# A nanobody interface with a bacterial mRNA interferase

The target was a bacterial mRNA interferase: MTTPKQGDIYLVVLDPTIGTEMAKTRPGVIISNDHANKGSNRVSIVPITSSNVVKVYPFEVFLPAKSESSLTCDSKIACDQVRSIDKRRLLKKLGSVSYDTMEGIKAALRLHFAL

Starting nanobody, numbered sequentially along its chain: QVQLQESGGGLVQAGGSLRLSCAASAAGTIIIVMGWYRQAPGKERAAAAAAGINGFILAADSVKGRFTISRDNAKNTVYLQMNSLKPEDTAVYYCAAKDLDDLDKQYWGQGTQVTVSS

Predicted starting complex, target first:
Amino acid sequence: MTTPKQGDIYLVVLDPTIGTEMAKTRPGVIISNDHANKGSNRVSIVPITSSNVVKVYPFEVFLPAKSESSLTCDSKIACDQVRSIDKRRLLKKLGSVSYDTMEGIKAALRLHFAL
Amino acid sequence: QVQLQESGGGLVQAGGSLRLSCAASAAGTIIIVMGWYRQAPGKERAAAAAAGINGFILAADSVKGRFTISRDNAKNTVYLQMNSLKPEDTAVYYCAAKDLDDLDKQYWGQGTQVTVSS
């Protein structure tokens, strides 16, 4: 498995528990820096959702369909929903965000965390 | 489209073992997770174990240590080795899969009966 990099889009197991449904899986963007990504069993991600894409809050970033990922629908990156996850929950790389999108993510994170 | 074919069910005495197999036909897509569900009489269907394309493994607490899931990505086939079987494991076992094309959809096999006699 290659080392995940900041800006990579991965298919991620969000809920590793087992119940009436198989493990919940959604795309997400790696936001942790590459020194951390190389040296840790964990990465930090923000999820991508197609819900309510007509309303994009300042802590979210719009991601057009078939632009920087394999996703077929318009989406948004929910930068307020930061998660730290074990690298084993990264199922498959789907693409990488552009430089401009990553700068938007950083701005959204600064806003959300008051940095 | 994904089609799933289970095999390996049957009747076994408590303490015994069975091995289930499920082969997937998945032209034109990638199967990202495969797994096994079971439905005991009068109960809702519940996940028993799952294996991700990257080797990620999940198992329900009720089967940990007794059931081992494994996956052959080249054959799109998942296996469930069931050891130390109990009468409570009696159920119809269903193979399930998720593909990359529709993350909200889960494909199902027809099921195979496992019966554990006391």

All structures and binding effects described here were predicted by computation, and none was measured in an experiment.

## The binder loops around target Leu11

The first trial put asparagine in place of the binder's Ile32, a CDR1 residue that rested against target Leu11. The variant ranked far worse than the starting design, which remained the current lead. It could not be placed reliably on the target, but a polar amide was probably a poor partner for leucine's hydrocarbon side chain.

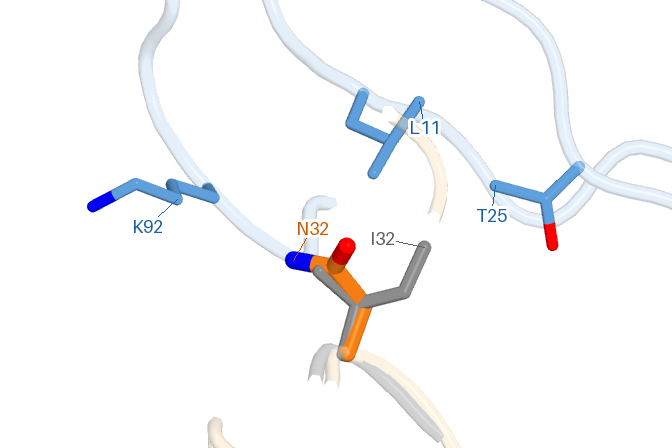
Asparagine (orange) in place of Ile32 (gray), overlaid on the earlier pose, with target Leu11, Thr25 and Lys92 (blue). Dashes in these pictures mark polar contacts in a single prediction; some don't hold up in repeat predictions, and the text doesn't count them.

Trial 2 combined lysine in place of Ala50 with tryptophan in place of Leu100. Ala50, in CDR2, touched target Met22, while Leu100, in CDR3, only grazed target Leu11, Lys92 and Leu94. The pair scored far below the current lead. No dependable binding geometry emerged, and either larger side chain might have crowded the interface.

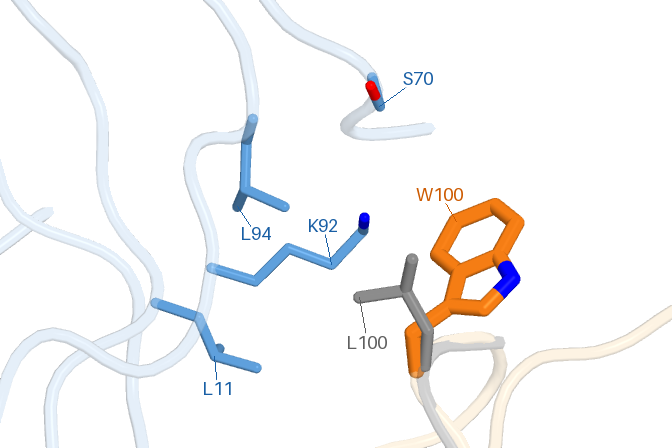
Tryptophan in place of Leu100, overlaid on the earlier pose, with target Leu11, Ser70, Lys92 and Leu94.

Trial 3 put methionine in place of Leu103, a CDR3 residue that also leaned on target Leu11. Predicted affinity was lower, and the new contacts were uncertain. Since both side chains are hydrophobic, the result suggested that shape mattered, with branched leucine fitting better than flexible methionine.

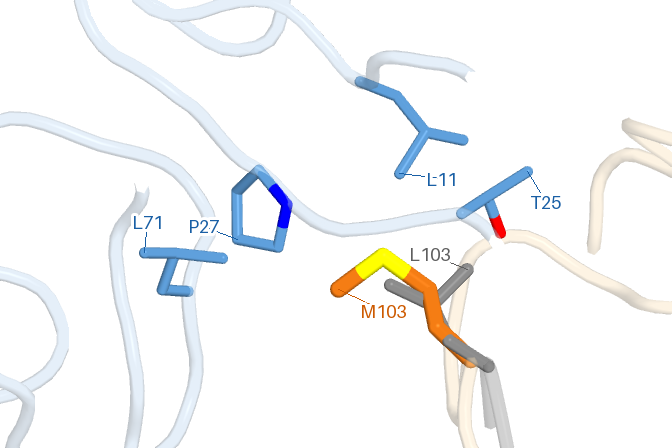
Methionine in place of Leu103, with target Leu11, Thr25, Pro27 and Leu71.

## CDR2 and the target surface from Val13 to Arg26

Trial 4 paired tyrosine in place of Phe56 with phenylalanine in place of Leu100. The Phe56 ring, in CDR2, lay against target Val13, Arg88 and Arg89, whereas Leu100 made only its glancing contacts. This variant ranked worse than the current lead. Its position on the target was unresolved, and this trial alone could not assign the loss to either substitution.

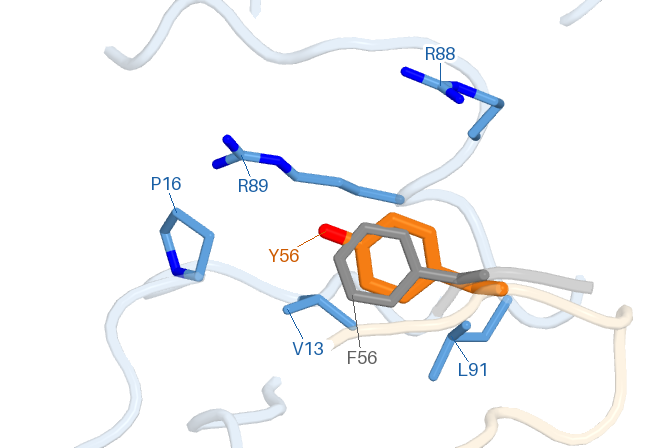
Tyrosine in place of Phe56, with target Val13, Pro16, Arg88, Arg89 and Leu91.

Trial 5 introduced aspartate in place of Val33 in CDR1 and lysine in place of Gln106 in CDR3. Both original residues touched target Met22. Together the substitutions were predicted to weaken binding greatly. There was no trustworthy complex to inspect, though burying charge beside a nonpolar methionine could have been costly.

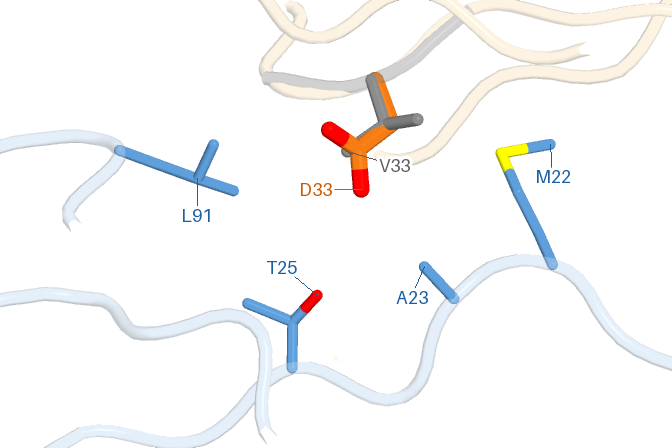
Aspartate in place of Val33, overlaid on the earlier pose, with target Met22, Ala23, Thr25 and Leu91.

Trial 6 put methionine in place of Leu58 and serine in place of Asp104. Leu58, in CDR2, contacted target Pro16, Ile18 and Ala23, and Asp104, in CDR3, formed a salt bridge with target Arg26. The design scored far below the current lead and could not be positioned with confidence. Loss of the charge pair was a plausible cause, as was altered packing at position 58.

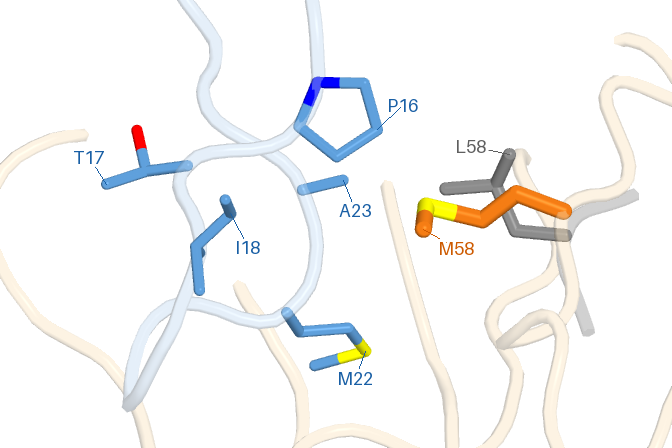
Methionine in place of Leu58, with target Pro16, Thr17, Ile18, Met22 and Ala23.

Trial 7 put phenylalanine in place of Gly52, a CDR2 residue that scarcely reached target Leu91. Predicted affinity was higher, and this variant became the current lead. The ring settled against target Val13 and Leu91, although binder Leu58 lost contact with target Pro16. Phenylalanine probably covered a hydrophobic patch that glycine, lacking a side chain, had left open.

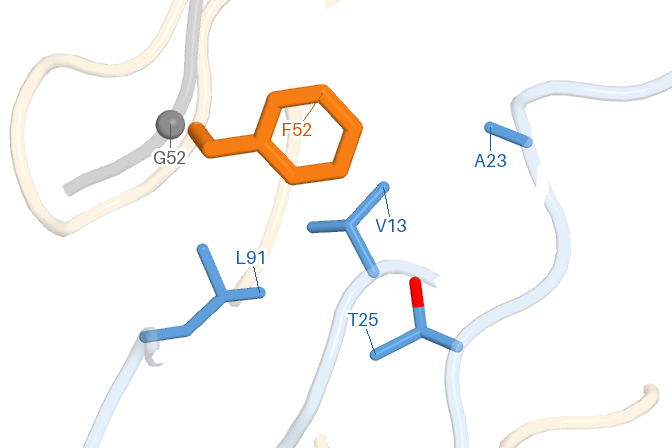
Phenylalanine in place of Gly52, with target Val13, Ala23, Thr25 and Leu91.

## Binder positions 32, 56 and 58

Trial 8 combined glutamine in place of Ile32, which now touched target Leu11 and Thr25, with valine in place of Phe56, which met target Val13, Arg88 and Arg89. It ranked far worse than the current lead. The bound arrangement was uncertain, but added polarity at position 32 and removal of the broad ring at 56 could each have cost nonpolar contact.

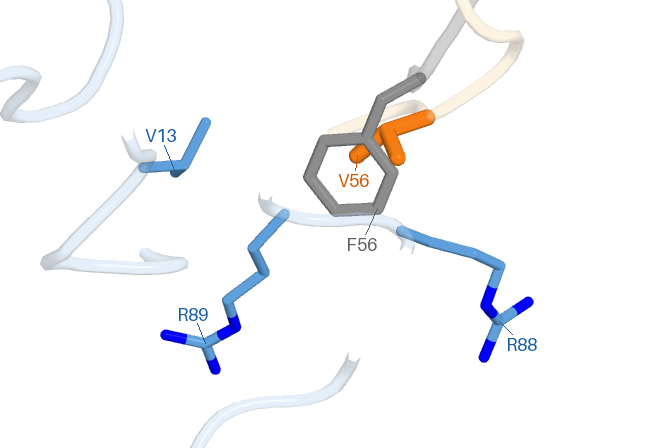
Valine in place of Phe56, with target Val13, Arg88 and Arg89.

Trial 9 put tyrosine in place of Phe56 and serine in place of Asp101. Phe56 still lay against target Val13, Arg88 and Arg89, while Asp101, in CDR3, had no lasting target contact. The pair scored above the current lead, and both substitutions were carried forward. Tyr56 kept the ring's partners, and Ser101 found none. Elsewhere, binder Leu58 regained target Pro16 and binder Lys98 lost target Met22.

These contacts did not clearly explain the gain. Tyrosine's acceptance here did cast suspicion on Phe100 in trial 4, although the two designs also differed elsewhere.

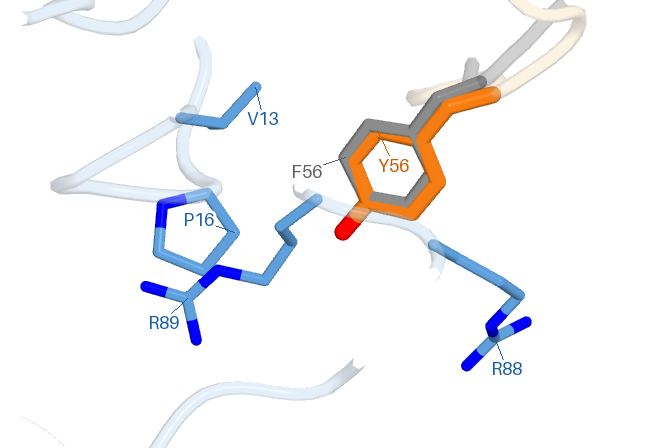
Tyrosine in place of Phe56, with target Val13, Pro16, Arg88 and Arg89.

Trial 10 introduced proline in place of Ile32, beside target Leu11, and phenylalanine in place of Leu58, beside target Pro16 and Ile18. Predicted affinity was much lower than for the current lead. Pro32 touched target Leu11 and Thr25, while Phe58 kept only Ile18. Binder Phe52 gained target Ile18 and Ala23, but binder Ala47 lost target Ile18, binder Tyr56 lost target Val13, and binder Asn54 lost its hydrogen bond to the backbone of target Leu90. The rigid proline, the bulkier ring or both may have shifted the wider fit.

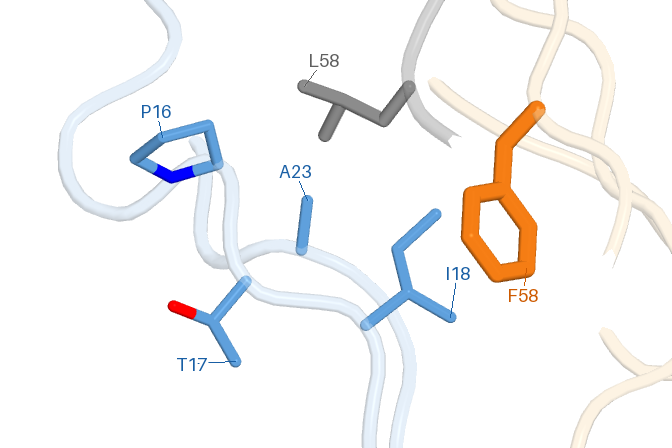
Phenylalanine in place of Leu58, with target Pro16, Thr17, Ile18 and Ala23.

## CDR3 and the target loop around Met22

Trial 11 put isoleucine in place of Asp99, a CDR3 residue with no persistent partner on the target. The variant ranked about level with the current lead and was not kept. Ile99 also made no stable contact, which probably explained why such different chemistry mattered so little. A backbone hydrogen bond appeared between the binder's framework residue Ala47 and target Gly19, without evident benefit.

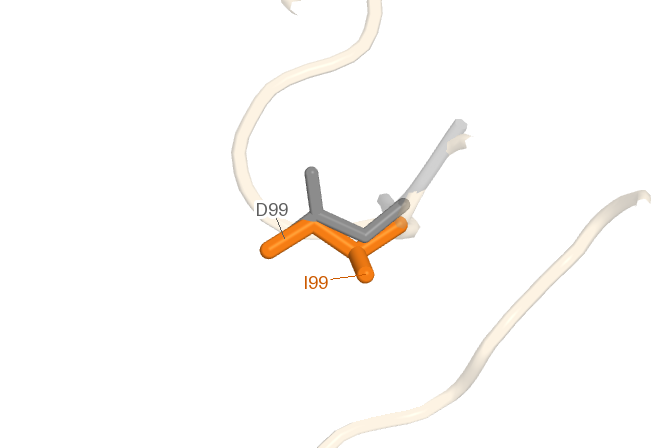
Isoleucine in place of Asp99, with no target residue near enough to draw.

Trial 12 put asparagine in place of Gln106, which in the current lead touched target Glu21 and Met22 and hydrogen-bonded to the latter's backbone. Predicted affinity was essentially unchanged, so glutamine stayed. The shorter amide lost those contacts and binder Tyr37 lost target Thr20, while the bond from Ala47 to target Gly19 again appeared. The glutamine's contacts seemed either minor or readily offset.

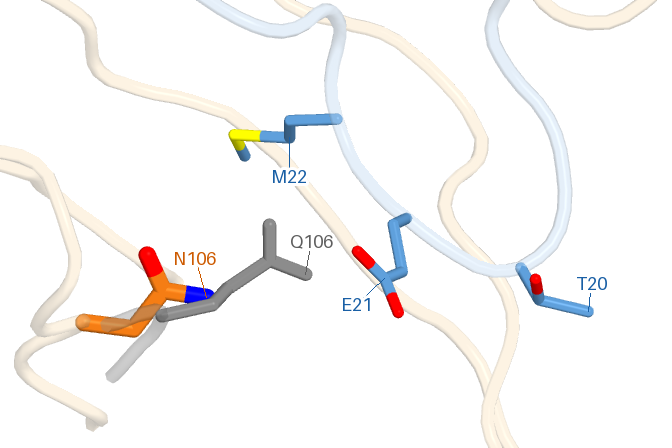
Asparagine in place of Gln106, with target Thr20, Glu21 and Met22.

Trial 13 combined tyrosine in place of Phe52, which touched target Val13 and Leu91, with isoleucine in place of Lys98, a CDR3 residue then salt-bridged to target Glu21. The pair was predicted to strengthen binding, and the variant became the current lead.

Tyr52 kept the ring's contacts, added target Thr25 and hydrogen-bonded to the backbone of target Ala23. Ile98 lay against target Met22. Binder Ala47 gained target Glu21 and Met22 along with the backbone bond to Gly19, whereas binder Tyr37 lost target Thr20 and binder Gln106 lost its hydrogen bond. Either the tyrosine's new bond or better nonpolar cover of the methionine could have accounted for the gain.

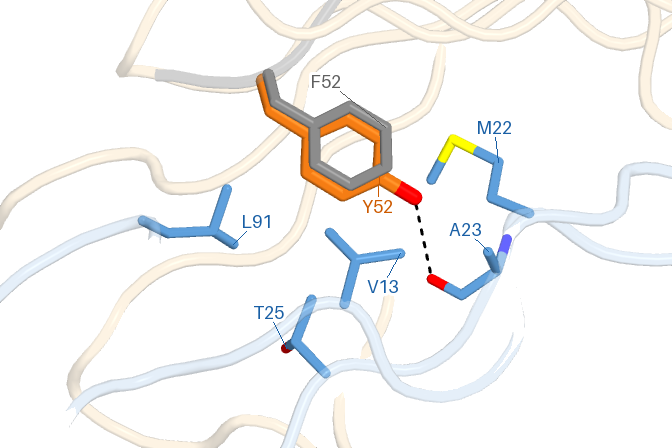
Tyrosine in place of Phe52, with target Val13, Met22, Ala23, Thr25 and Leu91.

## The side chains facing target Val13 and Leu11

Trial 14 put aspartate in place of Tyr56 and glycine in place of Asp104. The tyrosine contacted target Val13, Pro16, Arg88 and Arg89, and Asp104 paired with target Arg26. The variant scored far below the current lead. It gave no reliable complex, and removal of either the ring or the salt bridge might have been responsible.

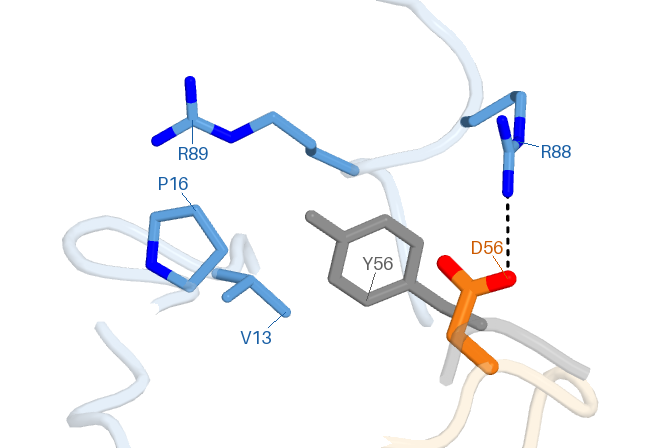
Aspartate in place of Tyr56, with target Val13, Pro16, Arg88 and Arg89.

Trial 15 introduced only aspartate in place of Tyr56, whose ring had those same partners. It ranked far worse than the current lead, so this substitution alone was enough for a large loss. Asp56 retained contact only with target Arg88. Although an acid might seem suited to nearby arginines, this site apparently favored a broad ring that could lie along their side chains and reach the neighboring nonpolar residues.

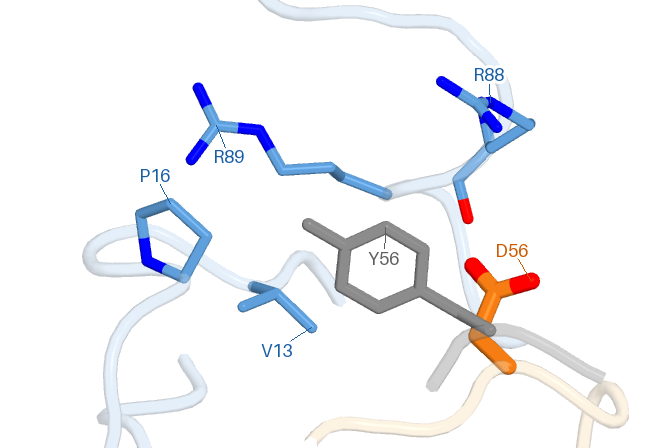
Aspartate in place of Tyr56, shown beside target Val13, Pro16, Arg88 and Arg89.

Trial 16 put phenylalanine in place of Tyr52, which touched target Val13, Thr25 and Leu91 and bonded to the backbone of target Ala23. It scored about the same as the current lead, which kept its tyrosine. Phe52 preserved the packing without the hydrogen bond. The hydroxyl therefore seemed to add little, pointing to Ile98 as the main source of the gain in trial 13.

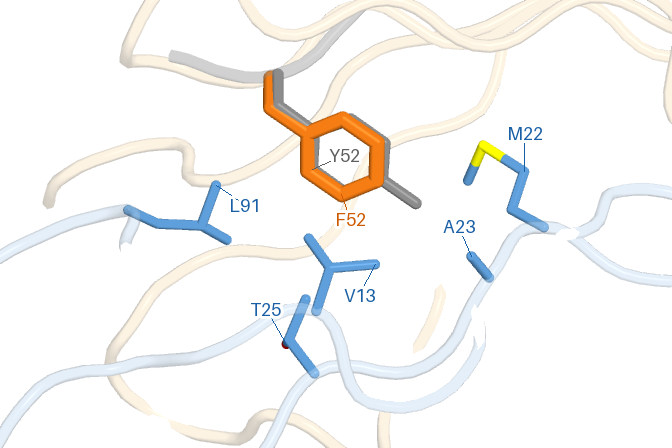
Phenylalanine in place of Tyr52, with target Val13, Met22, Ala23, Thr25 and Leu91.

Trial 17 put valine in place of Ile32, the CDR1 neighbor of target Leu11. Predicted affinity hardly changed, and isoleucine was retained. Val32 held the same contact, suggesting that a smaller branched hydrophobic residue sufficed where polar asparagine had not.

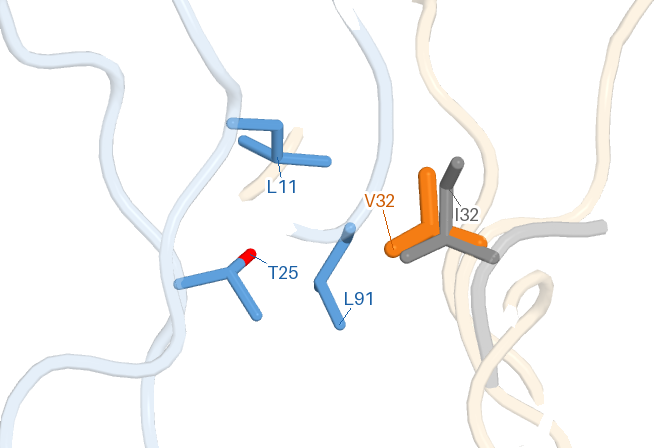
Valine in place of Ile32, with target Leu11, Thr25 and Leu91.

## The interface as a whole

The best design overall came from trial 13: QVQLQESGGGLVQAGGSLRLSCAASAAGTIIIVMGWYRQAPGKERAAAAAAYINGYILAADSVKGRFTISRDNAKNTVYLQMNSLKPEDTAVYYCAAIDLSDLDKQYWGQGTQVTVSS

It carried tyrosine in place of Gly52, tyrosine in place of Phe56, isoleucine in place of Lys98 and serine in place of Asp101. It ranked far better than the starting design, and its interface was predicted with moderate confidence.

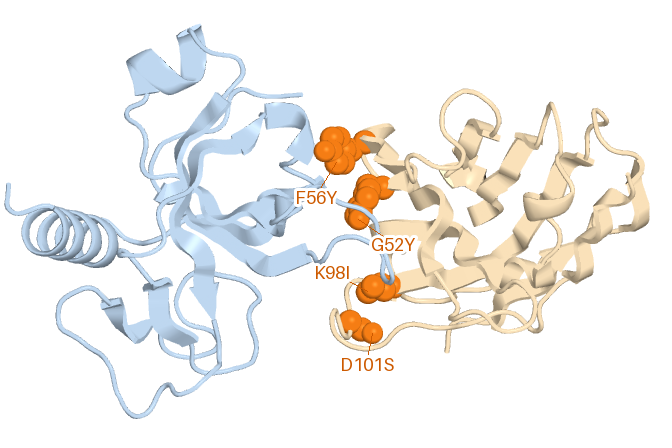
The final complex, with the target in pale blue, the binder in pale orange and side chains that differ from the start as orange spheres.

The predictions favored aromatic rings at two CDR2 positions. At 52, phenylalanine or tyrosine covered target Val13, Thr25 and Leu91. At 56, tyrosine spanned target Val13, Pro16, Arg88 and Arg89. Against target Leu11, they favored branched hydrophobic residues: isoleucine or valine at binder position 32 and leucine at 103.

Around target Met22, the preferred setting was largely nonpolar, built from binder Val33, Tyr37, Ala47, Ala50 and Ile98, even at the cost of a salt bridge from position 98. Binder Tyr37, Ala47 and Asn54 supplied hydrogen bonds to the target backbone but were never varied. Binder Asp104 kept its salt bridge to target Arg26, though its value was never isolated. Binder positions 99 and 106 tolerated isoleucine and asparagine, respectively.

The predictions argued directly against asparagine at binder position 32, aspartate at 56 and methionine at 103. Charges at 33 or 50, large rings at 58 or 100, proline at 32 and removal of Asp104 were disfavored less certainly, since each appeared only alongside another substitution.